Scientist: The residue that catches my eye is an aspartate on a target helix, right beside a stretch of leucine, proline and methionine. The target is a DUF3806 domain-containing protein from Micromonosporaceae, and the binder is a nanobody.

Target: MTTIEQIDGVDRGDPPHDSSTLVRRCTTLRRKSLDRFTPEDLRIMLGQREAVPILLPLAVDMLVDNPLAEGDFYPGDLLMTVLRLPSSTWVTLQDGRRRLTAAVAAVDLDPADLPPEVIDAVATAKQNSV

Starting nanobody: QVQLVESGGGLVQVGGSLRLSCVVSGSRSGLSRIGWYRQAPGKRREMVADIFGGDYKKYAGSVKGRFTISRDNAKKTSYLQMNNVKPEDTGVYYCRLGLFRIYWGQGTQVTVSS

Modelled complex:
């Protein structure tokens, strides 16, 4: 029911014919009901820095509940996308960032099932959570 | 376990005001998606007001200008201020939390009388 276009009031129109798959995907997602967003939809949009003030708080709350939420690639792929966002992005969401760090620190590692970058992120979060 | 508890419902005269509260407990998540829905007898549950992300608010057309949704993240509480109420506002009001995993409260009855 509610879309990013409805929230921010920006209609970008249809993408040009020669647009990349990624540009078309982001344009489509701006018109998708937020109730139907998946972890992959969030990973795509946040990876492209699209609608970050709307989407980042939502993704953080999802990841606090399930840090290893998986898009199309691997367990934790959304987490890694979110953690790679610039520090300036987090200025208005510092409590959310703290809650996310605590949730990541609580992940039980199974090295055989997780990519090294996810293992490293968990280890870093554990070091920073006293 | 997540619990949502609505309060503040009751009987209110046409044109009057009422304030509903929803207290969230048992969740480590924030209130990044929280809203109010209502259900009149014999009708489907419908959106009244929602808050998304940072602080984007959406209202049903029938309540715009009369109702105001807010939240207090520190108290993990959402409020619905209902002003200038009408008979069609009568129903059970439910708090809804979340986007991917959805939690509902038990509901609080609002009855508008002349």
């Amino acid at each position: 029911m509610t879309t990013i276009e409805q929230i921010d009031g920006v209609d970008r129109g249809d993408p040009p014919h020669d647009s990349s798959t990624l540009v078309r995907r982001c344009t489509t997602l701006r018109r998708k009901s937020l109730d139907r967003f998946t972890p992959e939809d969030l990973r795509i949009m946040l990876g492209q820095r699209e609608a970050v003030p709307i989407l980042l708080p939502l993704a953080v709350d999802m990841l606090v509940d399930n840090p290893l939420a998986e898009g199309d690639f691997y367990p934790g792929d959304l987490l890694m996308t979110v953690l790679r966002l610039p520090s300036s992005t987090w200025v208005t969401l510092q409590d959310g960032r703290r809650r996310l760090t605590a949730a990541v620190a609580a992940v039980d590692l199974d090295p055989a099932d997780l990519p090294p970058e996810v293992i490293d992120a968990v280890a870093t979060a554990k070091q920073n959570s006293v | 376990q997540v619990q949502l508890v609505e309060s503040g419902g009751g009987l209110v005269q046409v044109g009057g005001s009422l304030r509903l509260s929803c207290v969230v407990s048992g969740s480590r998540s924030g209130l990044s998606r929280i809203g109010w829905y209502r259900q009149a007898p014999g009708k489907r549950r419908e959106m009244v007001a929602d808050i998304f992300g940072g602080d984007y608010k959406k209202y049903a057309g029938s309540v715009k200008g009369r109702f105001t949704i807010s939240r207090d993240n520190a108290k993990k509480t959402s409020y619905l201020q209902m002003n200038n109420v009408k008979p069609e506002d009568t129903g059970v009001y439910y708090c809804r939390l979340g986007l991917f995993r959805i939690y509902w409260g038990q509901g609080t009855q609002v009855t508008v009388s002349s």

Colleague: That aspartate is D61, numbering sequentially along each chain rather than by an antibody scheme. Every structure and binding effect we discuss is computed, not measured.

Scientist: The first trial is G98L, at a CDR3 glycine with no steady target contact. Should I worry about wrecking binding?

Colleague: Yes, binding is predicted to worsen sharply, with no reliable docking. The loop may need glycine's flexibility or small size.

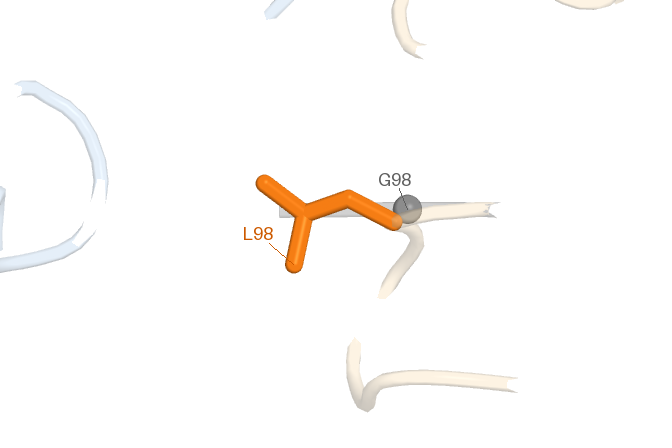
G98L laid onto the earlier pose, with the old side chain gray and the new orange; target residues, blue in close-ups, are too distant to appear. Here and below, any dashes link polar atoms that lie close in one sampled model; the text goes by what most predictions agree on, which may be fewer bonds.

Scientist: In CDR1, S29 rests against the target's D61 and hydrogen-bonds to its backbone. Does S29G help, or is it a liability?

Colleague: It improves predicted binding and becomes the incumbent, our best design so far. Glycine only grazes the target's D61, V64 and R99, so the gain may come from a more relaxed loop.

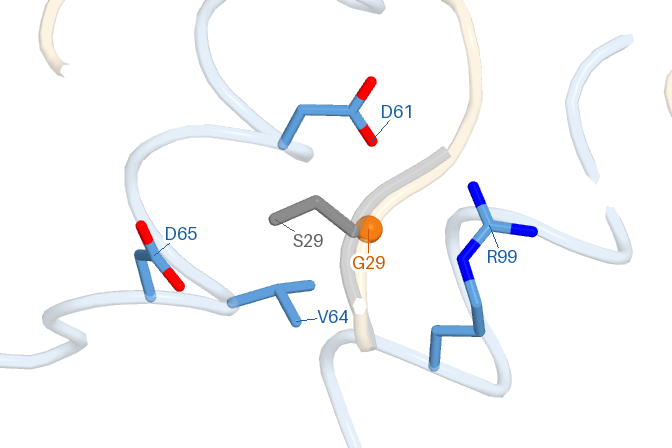
S29G with target residues D61, V64, D65 and R99.

Scientist: If we introduce G98L into this incumbent, where G98 still lacks steady contact, should we expect improvement?

Colleague: No, expect a steep decline, again without a dependable pose. The change in CDR1 apparently does nothing to accommodate this leucine.

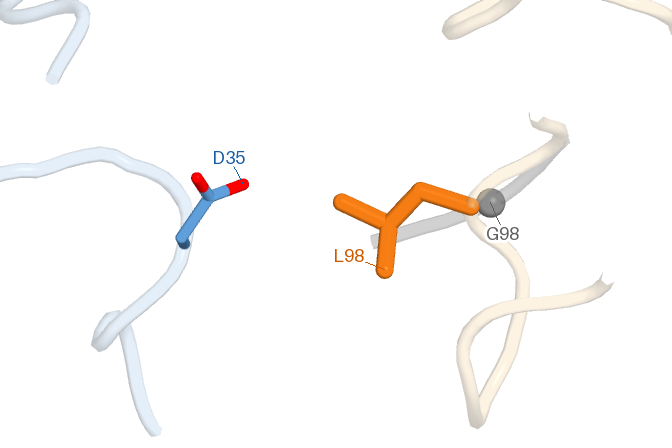
G98L laid onto the earlier pose, with target residue D35.

Scientist: CDR1's R33 forms a salt bridge with the target's D35. Could R33N damage binding?

Colleague: Yes, predicted binding falls a long way. Asparagine holds no steady contact and is probably too short, as well as uncharged, to take over. The binder's L99 and F100 gain packing on the target's D35 and L58, but its S32 loses packing on L58 and D61, and its F52 on L34.

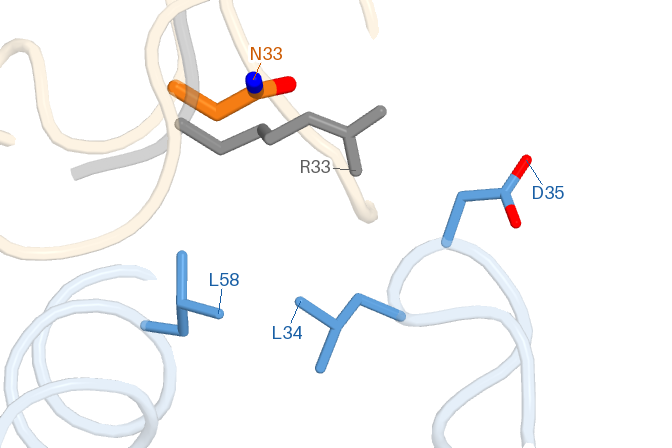
R33N with target residues L34, D35 and L58.

Scientist: L99 in CDR3 lies against the target's L34 and L58. Is L99K an asset or a liability?

Colleague: A serious liability in the prediction, with no convincing pose. Burying a charge between leucines is probably too costly, even with the target's D35 nearby.

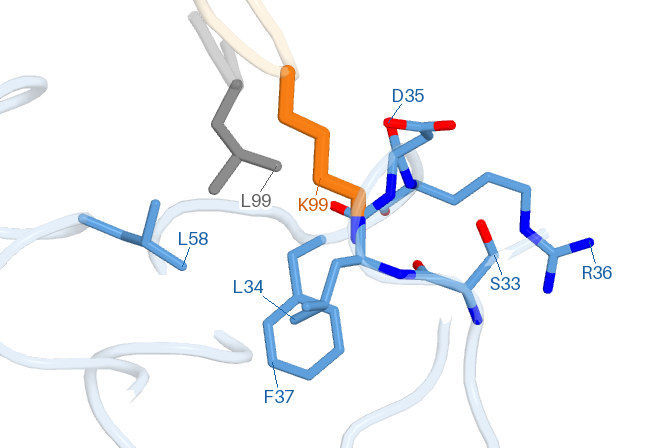
L99K laid onto the earlier pose, with target residues S33 through F37 and L58.

Scientist: CDR2's F52 nestles against the target's T2, I7 and L34. Should we expect a gain from F52M?

Colleague: No, expect a large decline. The complex becomes uncertain. Methionine is hydrophobic too, but its flexible chain may be a poor substitute for a flat ring.

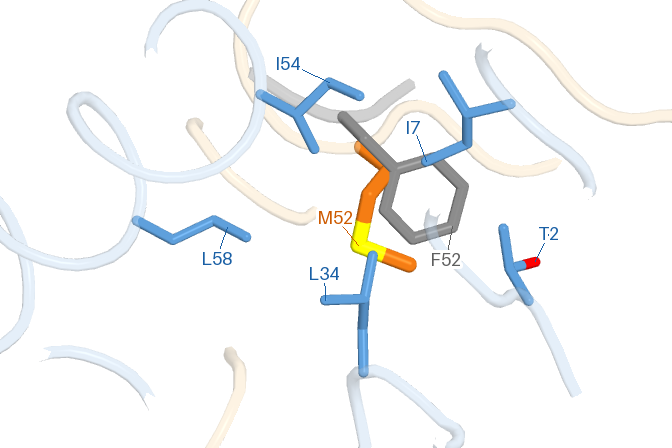
F52M with target residues T2, I7, L34, I54 and L58.

Scientist: Y56, also in CDR2, covers the target's I7, P53 and I54. Should Y56I worry me?

Colleague: Yes, binding is predicted to be much weaker, and no clear pose emerges. A short, branched side chain probably cannot span the surface that tyrosine does.

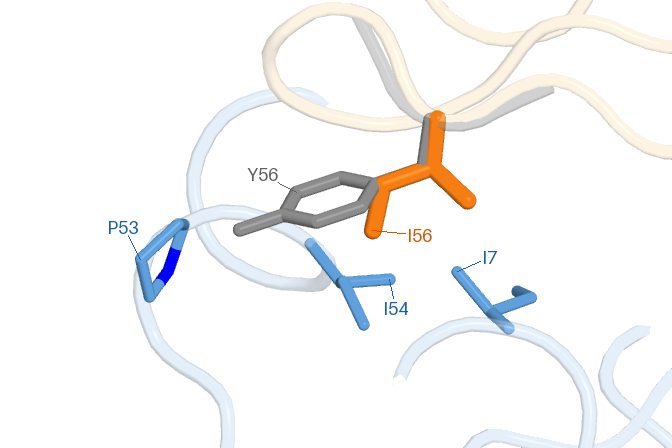
Y56I laid onto the earlier pose, with target residues I7, P53 and I54.

Scientist: The binder's G53 just brushes the target's P53, I54, P57 and L58. Does G53F improve things or hurt?

Colleague: It hurts predicted binding badly, leaving the docking unresolved. The glycine probably lies too close to the helix for a ring to fit.

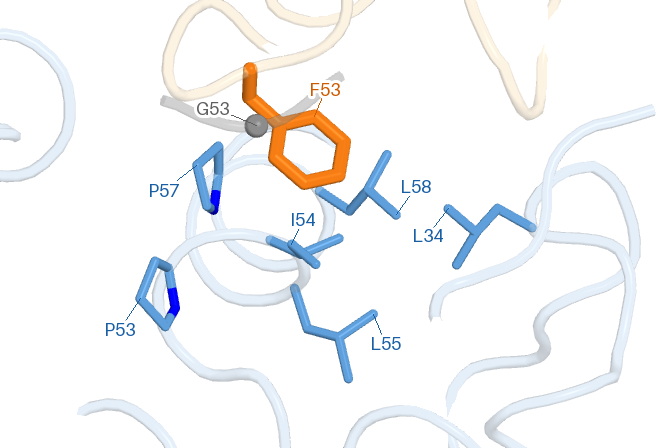
G53F with target residues L34, P53, I54, L55, P57 and L58.

Scientist: CDR1's S32 sits against the target's P57, L58 and D61, hydrogen-bonding to D61 and the P57 backbone. Would S32M make a better binder?

Colleague: No, expect a far poorer one, with no trustworthy pose. Methionine lacks the hydroxyl for those side-chain bonds and probably crowds the spot.

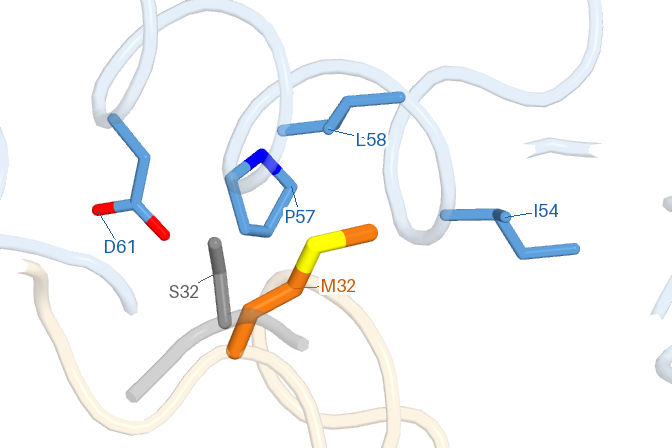
S32M with target residues I54, P57, L58 and D61.

Scientist: The backbone of CDR1's R28 hydrogen-bonds to the target's R99. Is R28Q a risk?

Colleague: Yes, predicted binding drops steeply. The bond disappears, and glutamine merely skims the target's V64 and R99. Since that bond uses the backbone, the contacts don't explain why arginine matters.

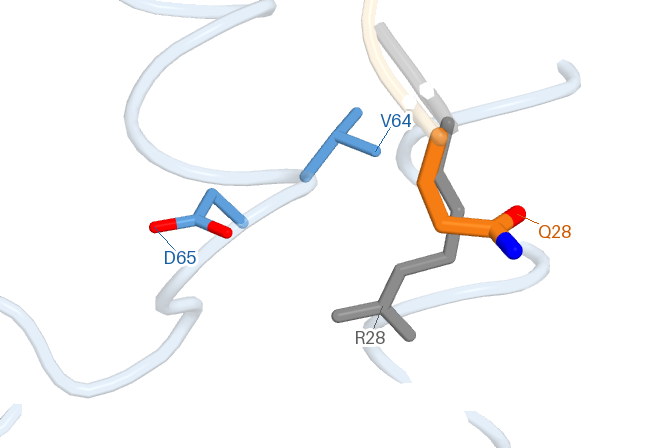
R28Q with target residues V64 and D65.

Scientist: Back to the binder's Y56, lying over the target's I7, P53 and I54. Is Y56N helpful or harmful?

Colleague: It is predicted to be very harmful, with no settled pose. Since both a smaller polar residue and a smaller hydrophobic one lose out, the broad ring seems to matter.

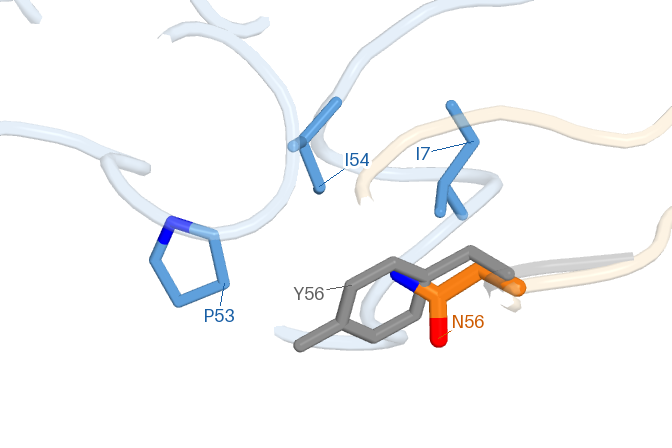
Y56N laid onto the earlier pose, with target residues I7, P53 and I54.

Scientist: CDR1's L31 has only glancing contact with the target's D61. If we introduce L31I, should we expect improvement?

Colleague: No, expect a decline. Isoleucine makes the same faint contact, but the binder's S32 loses its packing on D61, and its K76 comes near the target's like-charged R99. Branching next to the backbone may shift the loop.

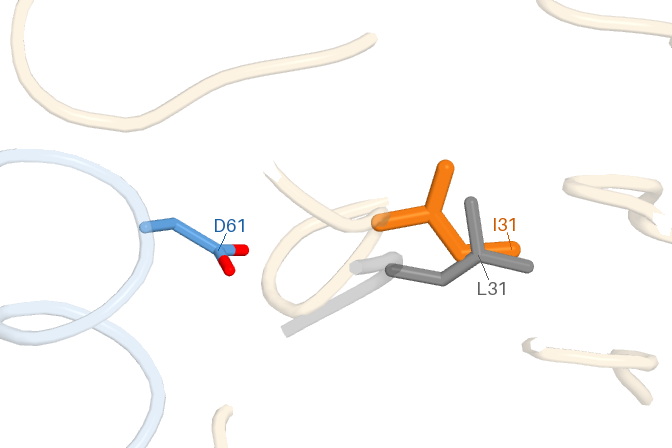
L31I with target residue D61.

Scientist: I'm uneasy about F52Q, given that the binder's F52 touches the target's T2, I7 and L34. Should I be?

Colleague: Yes, modelled binding is far worse and the docking unreliable. Glutamine puts a polar amide on a mostly greasy patch and, like methionine, offers no ring.

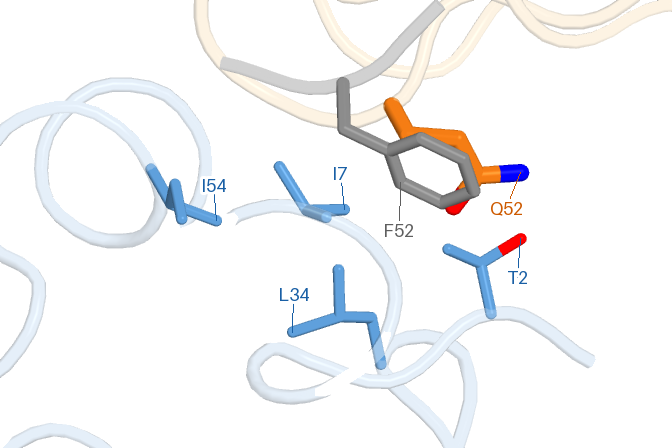
F52Q with target residues T2, I7, L34 and I54.

Scientist: CDR2's G54 makes a backbone-to-backbone hydrogen bond with the target's P53. Does G54L improve binding, or is it a liability?

Colleague: It improves predicted binding greatly and joins S29G in the incumbent. The bond survives, and leucine adds packing on the target's P53, P57 and T92. It probably covers nonpolar surface that glycine leaves bare.

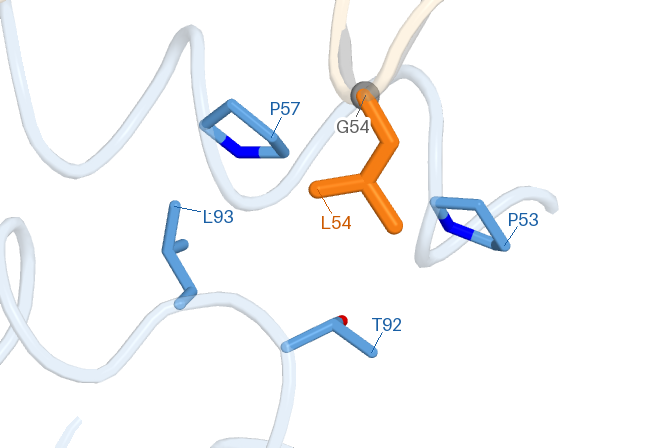
G54L with target residues P53, P57, T92 and L93.

Scientist: The binder's K58 leans on the target's T2 and Q6, hydrogen-bonding to both and to the M1 backbone. Should we expect a gain from K58V?

Colleague: Yes, improvement is expected, and the incumbent keeps this replacement too. Valine trades those contacts for packing on the target's I7, while the binder's R33 gains contact with the target's L58. Exposed hydrogen bonds compete with water, so a compact hydrophobic contact may be worth more.

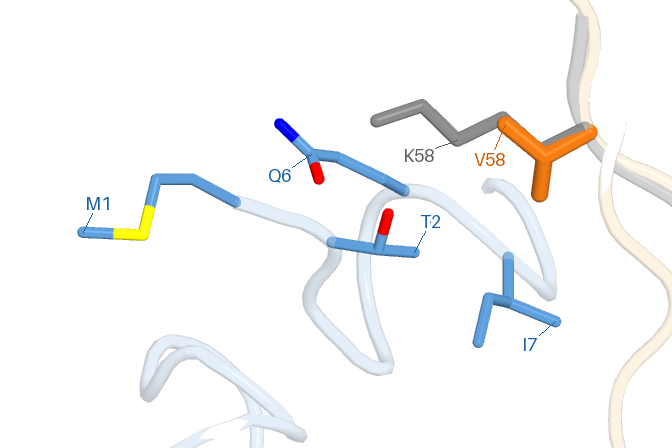
K58V with target residues M1, T2, Q6 and I7.

Scientist: The binder's F52 still rests on the target's T2, I7 and L34. Might F52Y spoil binding?

Colleague: No, it seems to leave predicted binding about the same, so the incumbent stays. Tyrosine touches the same residues, though the binder's V58 loses contact with the target's I7. Alongside methionine and glutamine, this suggests the position needs an aromatic ring.

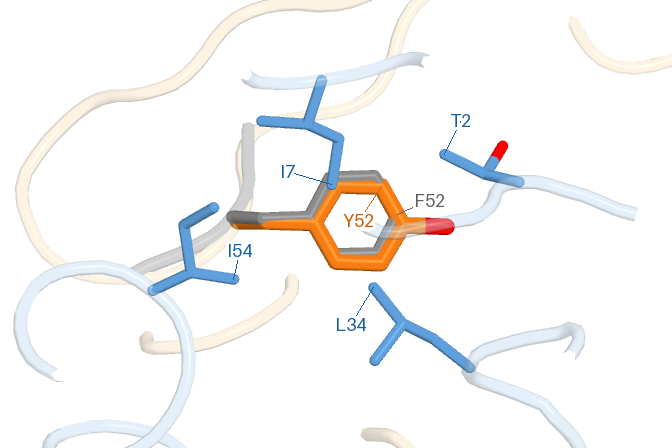
F52Y with target residues T2, I7, L34 and I54.

Scientist: Which design comes out best overall?

Colleague: S29G/G54L/K58V, which has a confidently modelled interface and is predicted to bind far better than the starting nanobody.

Final design: QVQLVESGGGLVQVGGSLRLSCVVSGSRGGLSRIGWYRQAPGKRREMVADIFGLDYKVYAGSVKGRFTISRDNAKKTSYLQMNNVKPEDTGVYYCRLGLFRIYWGQGTQVTVSS

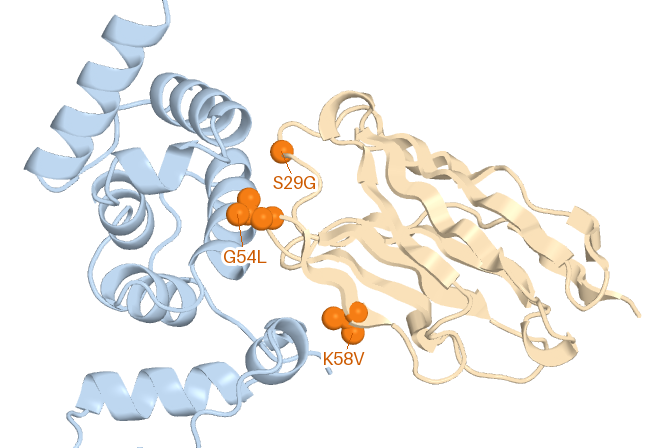
The final complex, with the target pale blue, the binder pale orange and the side chains that differ from the start as orange spheres.

Scientist: So what does this target want from a binder?

Colleague: The predictions favor hydrophobic coverage with specific polar anchors. In the binder's CDR2, that means aromatic rings at 52 and 56 over the target's L34, I7 and I54, leucine at 54 against its prolines, and valine at 58. In CDR3, L99 covers the target's L34 and L58, while F100, never varied, meets its F37, L42 and M62.

For anchors, they favor the binder's small S32 at the target's D61 and its positive R33 at D35, where the unvaried R96 also forms a salt bridge. They also favor R28, G29 and L31 in CDR1. They argue against bulk at binder positions 32, 53 and 98, lysine at 99, and giving up either CDR2 ring or the arginine at 33.